# A nanobody on the helical face of a bacterial transposase-domain protein

The nanobody covers a largely helical surface of a bacterial transposase DDE domain-containing protein, where a tryptophan and several leucines lie among glutamates and arginines. The structures and binding effects described here, however reasonable, are computed rather than measured.

Target sequence: MDFIPGRKNPKKNVAKKYYLCKSVYLYIDMGTDMTASALRKQIQELQWEAAGLLGLIKQRRPFIRGIVYPLRRKCGKTVCRCQEGHLHESWVLSVPAQGGKRMRTVPRGKRLTWQSLAGRYRRFRRARARLVKLFAAIIKLIDELERERTVSPPP

Starting nanobody: EVQLVESGGGLVQAGGSLRLSCAASGRDLEDYIFGWFRQAPGKERTFVARIPWIVDVTYYADSVKGRFTISRDNAKNTVYLQMNSLKPEDTAIYYCAAFNTLDPGKRDFYWGQGTQVTVSS

Co-folded model of the target and the binder:
Amino acid sequence: MDFIPGRKNPKKNVAKKYYLCKSVYLYIDMGTDMTASALRKQIQELQWEAAGLLGLIKQRRPFIRGIVYPLRRKCGKTVCRCQEGHLHESWVLSVPAQGGKRMRTVPRGKRLTWQSLAGRYRRFRRARARLVKLFAAIIKLIDELERERTVSPPP
Amino acid sequence: EVQLVESGGGLVQAGGSLRLSCAASGRDLEDYIFGWFRQAPGKERTFVARIPWIVDVTYYADSVKGRFTISRDNAKNTVYLQMNSLKPEDTAIYYCAAFNTLDPGKRDFYWGQGTQVTVSS
Repeated sequence: MDFIPGRKNPKKNVAKKYYLCKSVYLYIDMGTDMTASALRKQIQELQWEAAGLLGLIKQRRPFIRGIVYPLRRKCGKTVCRCQEGHLHESWVLSVPAQGGKRMRTVPRGKRLTWQSLAGRYRRFRRARARLVKLFAAIIKLIDELERERTVSPPP
Repeated sequence: EVQLVESGGGLVQAGGSLRLSCAASGRDLEDYIFGWFRQAPGKERTFVARIPWIVDVTYYADSVKGRFTISRDNAKNTVYLQMNSLKPEDTAIYYCAAFNTLDPGKRDFYWGQGTQVTVSS
């Protein structure tokens, strides 16, 4: 699908608006169903994006909830260097819980694995949120297409 | 708002390869589909390839399938177009674009300044 939108106030770029996308908007300039053709093409573009996001949602790879980050703290031992300002650094998984956060120390050598698992969860949640918006937009376009297709009963 | 800067264009012999880069900056890049378009002398700008920011699905114009590959590196905020088996017909100014399909009426489409690719016989 060729989709070349215009940019607001581009200085050297002549692509400005939907109406300059010849492969998409030549239909739009060609008669009485111009708006309906634009609606159909927009629905098709949202379908393509949604299919990609649903592919991500359906992946089998596991994930974990939370954020992996470094945490620096003192250990409380009287002979430790952290009493001199050299804080211990460990990596933790922070998970939201009732009344705050629940923390788990990341096992040594597992940081990248846990970061990957947590990152996968973040992408899943972003994809889900995007899909909610895409489906809502598709429904609105369907409602507009209904209006564009509705006619009075013929005599 | 999204800002886009292309680089990597140049002169190359037919059959050669080039890799274009598009550095993206701005807010909410995850809401955008990124793409490459091109404009040959005296012709209209045409679609080449596109990829959303958050999923690894791609779409190509028929004229470039099998020869061009769009990709991205989210850590570097960069979209790439690997162009192989270049032909003189690929000579054009190549533009990076970012667009959000959720609000077509706002025309929140962003373009780079373009980078020239010239393929000699």

Numbering is sequential along each chain, and residues belong to the binder unless labelled as the target's. Initially, CDR2 covers target W48, G52, L53 and L56, CDR1 forms salt bridges with target R126 and R130, and L102 in CDR3 rests against target R130, K133 and L134. Each mutant derives from the parent sequence, the best design so far.

## The CDR2 flank and the CDR3 loop

With Y59K in CDR2, binding to the target rises, per the model. Both side chains lie against target W48, and the pose shifts. Lysine may suit the nearby acidic target E45, though the contacts do not establish this. Y59K is carried forward.

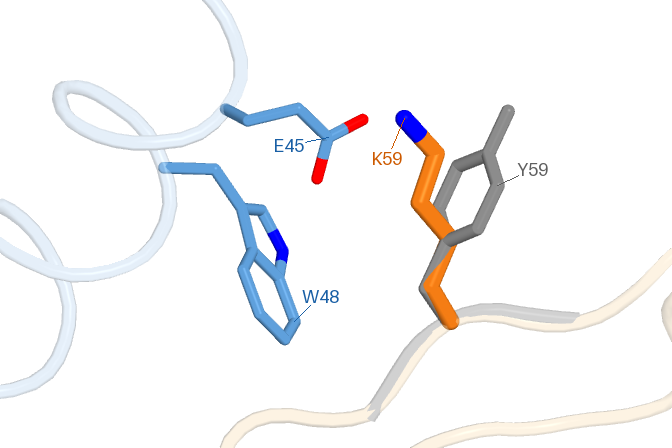
Y59K beside target E45 and W48, with the old binder laid onto the new pose (old side chain gray, new orange, target blue). Throughout, dashed lines are the polar contacts of just the one model drawn; the description keeps to bonds found in a majority of the models.

P104V in CDR3 is likely a wash. P104 no longer holds its initial contact with target Q42, and valine finds no lasting partner either. The shifted pose adds a salt bridge from K59 to target E45 without net benefit, so the parent sequence stands.

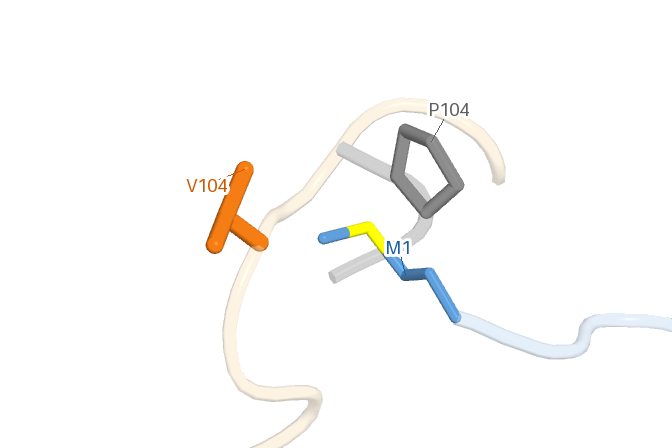
P104V with target M1, old binder overlaid on the new pose.

With R107K in CDR3, predicted binding comes out about equal to the parent sequence. Lysine gives up arginine's packing against target I28, while I54 gains contact with target A127, perhaps in compensation. R107 stays.

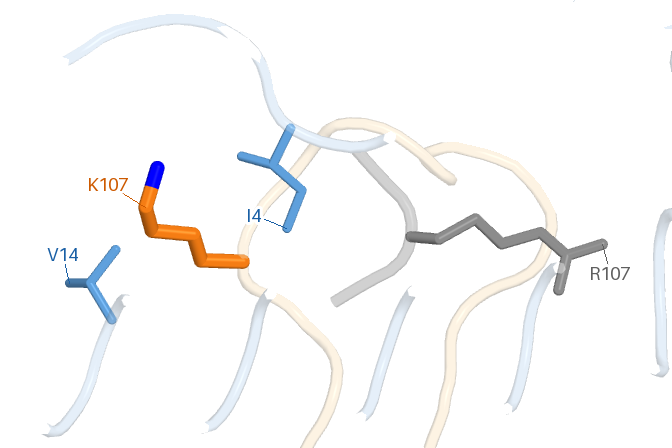
R107K with target I4 and V14, old binder overlaid on the new pose.

With I54L/T101S, the nanobody is predicted to grip the target better. L54 in CDR2 still meets target L53 and R126, and S101 in CDR3 keeps the hydrogen bonds to target E49 and R130. Both mutations remove beta branching while preserving chemistry, which may ease the fit, but neither can be credited alone. Both enter the parent sequence.

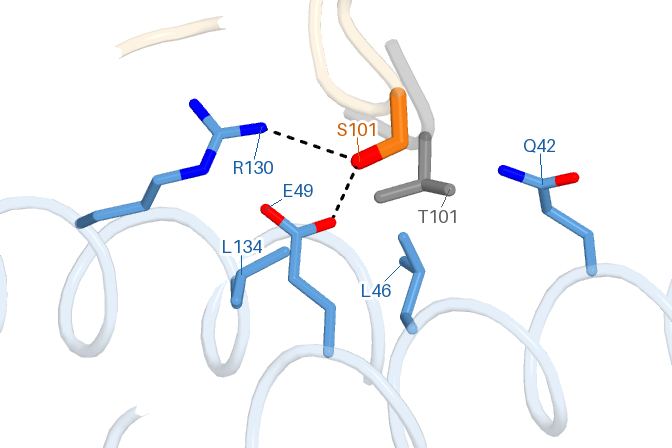
T101S among target Q42, L46, E49, R130 and L134.

Following D108W in CDR3, the target is expected to be bound about as well as by the parent sequence. Neither residue holds a contact, so the added aromatic surface apparently goes unused. D108 stays.

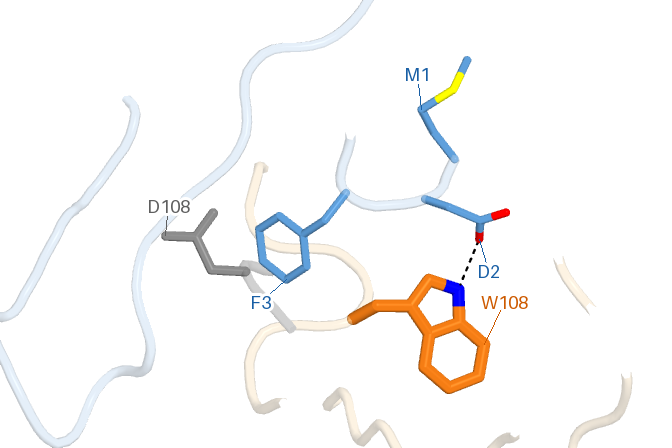
D108W with target M1, D2 and F3, old binder overlaid on the new pose.

## Across the helices bearing target W48 and R130

With D31N/R50F/N100W, modelled binding drops sharply. N31 in CDR1 keeps the backbone hydrogen bond to target R130. In CDR2, F50 exchanges the salt bridge to target E45 and packing on target W48 for contact with target V24. W100 in CDR3 lies against target E45 and L46 and now bonds to target R130 through backbone, while S101 loses its bond to that arginine. Lost charge pairing and added bulk may both contribute.

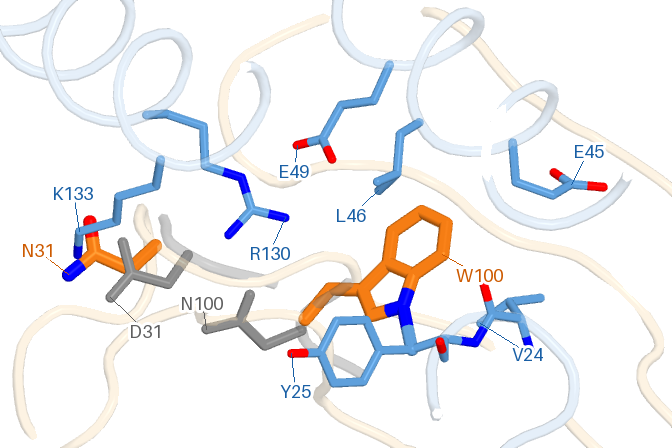
N100W and D31N with target V24, Y25, E45, L46, E49, R130 and K133.

P52D/L102R/D108N is likely a major setback. In the parent sequence, P52 in CDR2 sits on target W48, L102 lies along target R130, K133 and L134, and D108 has no stable partner. The mutant cannot be placed reliably, so its contacts are unknown. Plausibly, aspartate suits the tryptophan surface poorly and arginine is repelled by the basic patch.

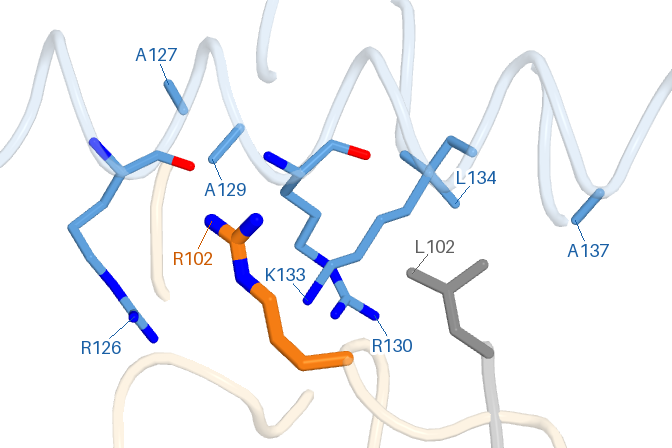
L102R laid onto the earlier pose, near target R126, R130, K133 and L134.

With E30Q/V55F/D108W, computed binding comes out weaker than for the parent sequence. Q30 in CDR1 loses the salt bridges to target R122 and R126. F55 in CDR2 keeps target G52 and L53 but trades target L56 for target W48 and E49, and I33 loses its own contact with that glutamate. W108 remains unengaged and is neutral alone, which points to the lost charge, the larger ring or both.

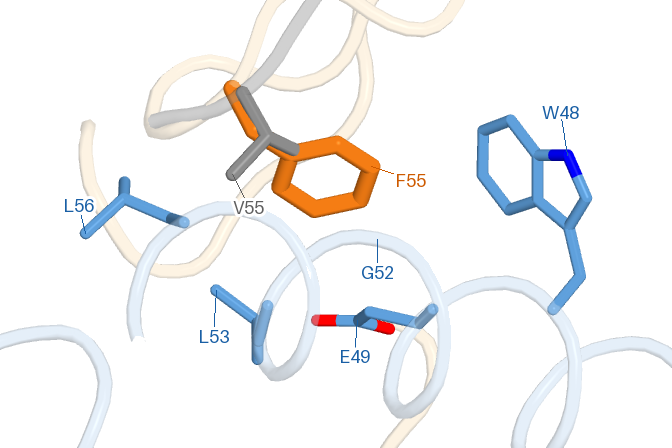
V55F with target W48, E49, G52, L53 and L56.

With L54F/F109D, the nanobody's predicted grip is far worse. It adopts a different pose, in which F54 leaves target L53 and R126 for target K58 and Q59. Position 109 in CDR3 only grazes the target, at target L20 before and target K8 after. The ring at 54 may be too large, or F109 may support its own loop.

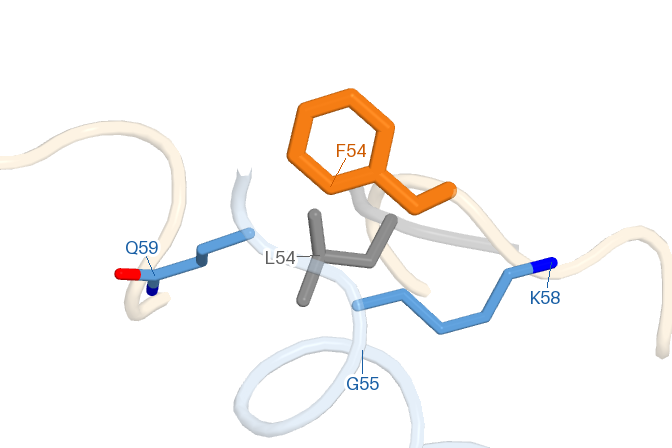
L54F with target G55, K58 and Q59, old binder overlaid on the new pose.

## The base of CDR3 and the edges of CDR1 and CDR2

Following D108R, the model has the target bound about as well as by the parent sequence. Arginine, like aspartate and tryptophan, finds no steady partner here, which may explain why even charge reversal matters little. D108 is retained.

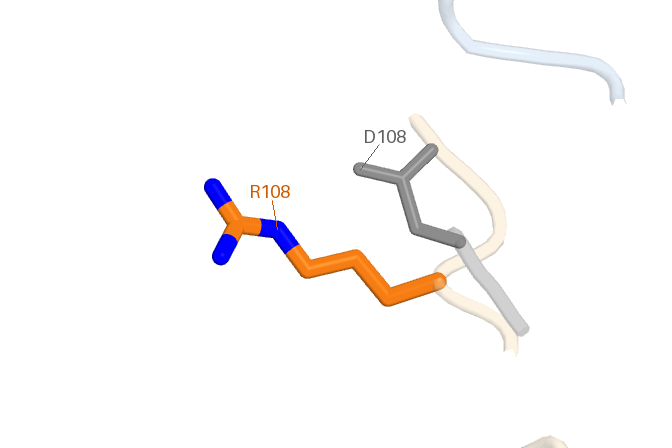
D108R, old binder overlaid on the new pose, with no target residue close enough to draw.

With D31P/V57T/F99Y, binding rises in the model. P31 keeps the backbone hydrogen bond to target R130, T57 in CDR2 still covers target W48 and G52, and position 99 in CDR3 remains without a stable contact. D28 gains a salt bridge to target R126. Proline may hold CDR1 in a shape favoring that bridge, though no mutant isolates it. All three mutations are carried forward.

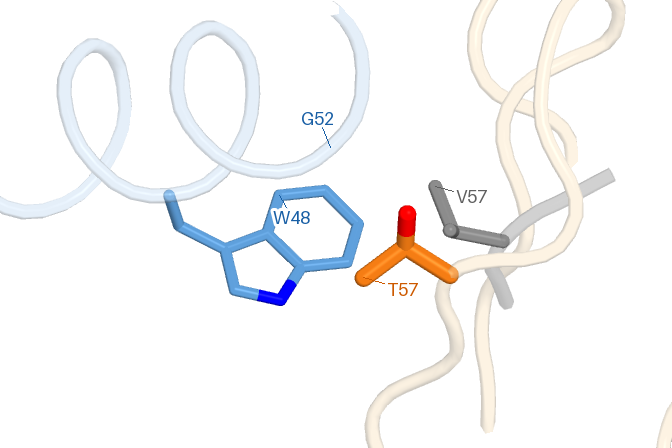
V57T against target W48 and G52.

E30S/R50S is likely a large step backward. Short, neutral serines cannot replace the salt bridges from E30 to target R122 and R126 or from R50 to target E45. S30 merely brushes target L56 and Q59, S50 has no lasting contact, and D28 loses its bridge too. The charge pairs probably help position the nanobody.

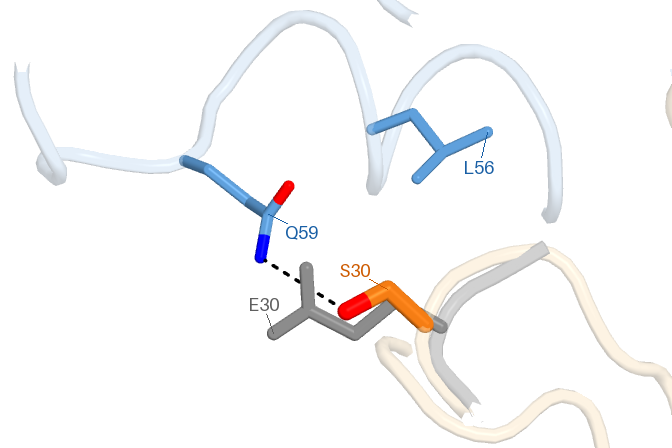
E30S with target L56 and Q59, old binder overlaid on the new pose.

## Along the target helix from L46 to L56

With P52E/T58A in CDR2, predicted binding comes out far weaker than for the parent sequence. There, P52 packs against target W48 while T58 only skims it. No trustworthy pose emerges for the mutant. Both mutants with an acid at 52 fare badly, suggesting that negative charge is unwelcome, although each carries other mutations.

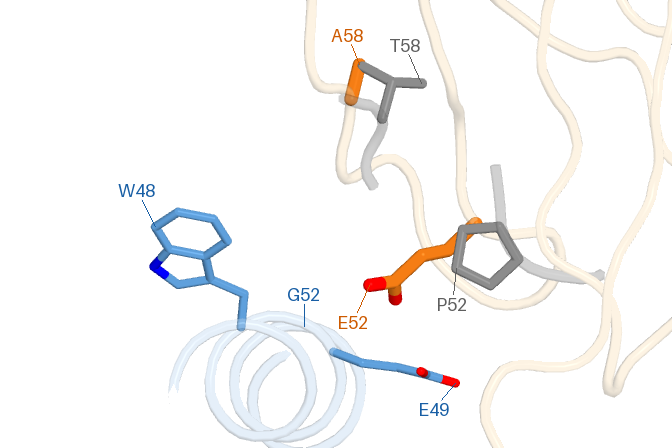
P52E and T58A with target W48, E49 and G52.

With I33L/L54I/F109D, the nanobody is expected to grip the target much worse, and its pose changes. L33 in CDR1 keeps target W48 but loses target E49. I54 moves from target L53 and R126 to target G55 and L56. D109 replaces packing on target C21 with glancing contact at target Y18, Y19 and L20. Since I54 fits the starting pose, the other mutations seem likelier causes of the rearrangement.

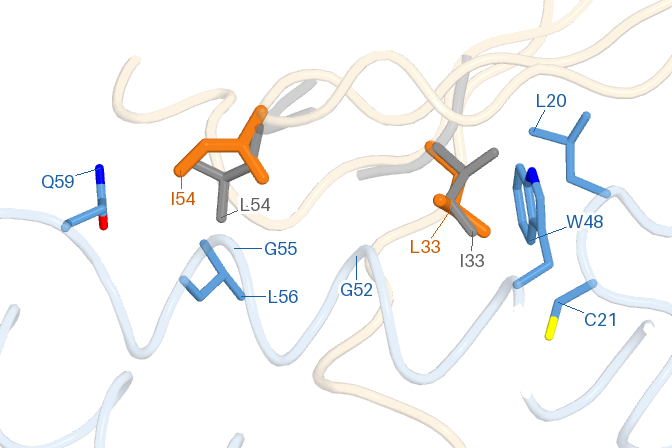
L54I and I33L with target W48, G52, G55 and L56, old binder overlaid on the new pose.

Following V55T, the target is predicted to be held about as well as by the parent sequence. Threonine keeps target G52 and L53 but releases target L56, and framework E44 loses a salt bridge to target K22. A valine-like shape seems sufficient here. V55 stays.

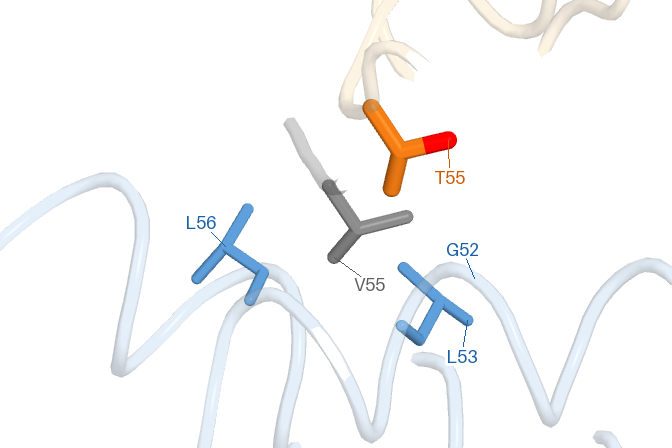
V55T with target G52, L53 and L56.

With I33G/F109I, computed binding falls steeply. Glycine removes the side chain lying on target W48 and E49, and I109 leaves target C21 for a faint touch on target L26. Salt bridges from D28, E30 and E44 to target R126, R122 and K22, respectively, also disappear. A gap at 33 could unsettle the whole interface, but F109I may contribute.

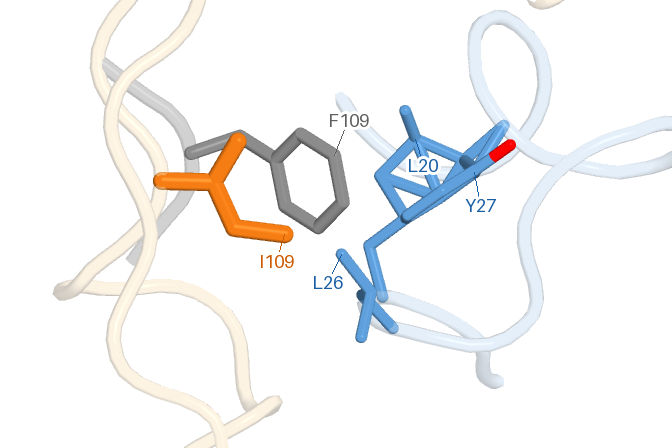
F109I with target L20, L26 and Y27, old binder overlaid on the new pose.

P31D/T57I/S101V is likely a setback. Positions 31 and 57 keep their contacts, but V101, lacking a hydroxyl, swaps hydrogen bonds to target E49 and R130 for packing on target L46. I33 loses target E49, and D28 loses its bridge to target R126, consistent with a shaping role for P31.

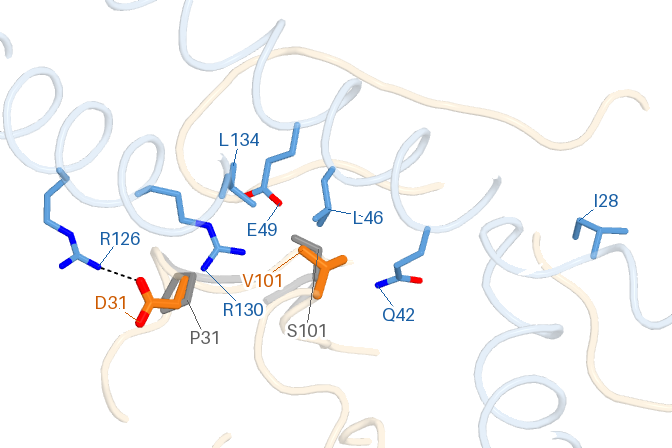
S101V and P31D with target L46, E49, R126 and R130.

## The whole interface

The best design carries D31P/I54L/V57T/Y59K/F99Y/T101S. It is predicted to bind far better than the starting nanobody, with a confidently modelled interface.

Final sequence: EVQLVESGGGLVQAGGSLRLSCAASGRDLEPYIFGWFRQAPGKERTFVARIPWLVDTTKYADSVKGRFTISRDNAKNTVYLQMNSLKPEDTAIYYCAAYNSLDPGKRDFYWGQGTQVTVSS

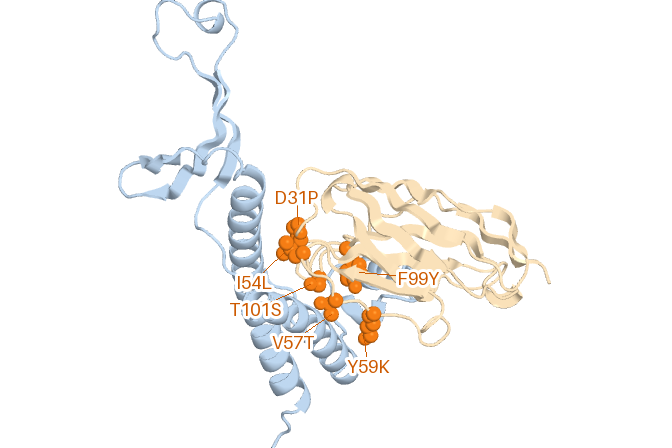
The final complex, target pale blue and binder pale orange, with side chains that differ from the start as orange spheres.

The predictions favor compact, mostly nonpolar side chains over target W48, G52, L53 and L56: I33, P52, L54, V55 (or threonine) and T57, with K59 alongside. Around that patch they favor complementary charges, with R50 facing target E45 and with D28 and E30 facing the patch formed by target R122 and R126. Target R130 appears best served by the backbone at P31, small polar residues at 100 and 101, and leucine at 102.

The substitutions tried at 104, 107 and 108 make little predicted difference. Judging from combined mutations only, the predictions disfavor removing the charges at 30 and 50, placing an acid at 52 or arginine at 102, adding aromatic bulk at 54, 55 or 100, losing the hydroxyl at 101, and replacing I33 or F109.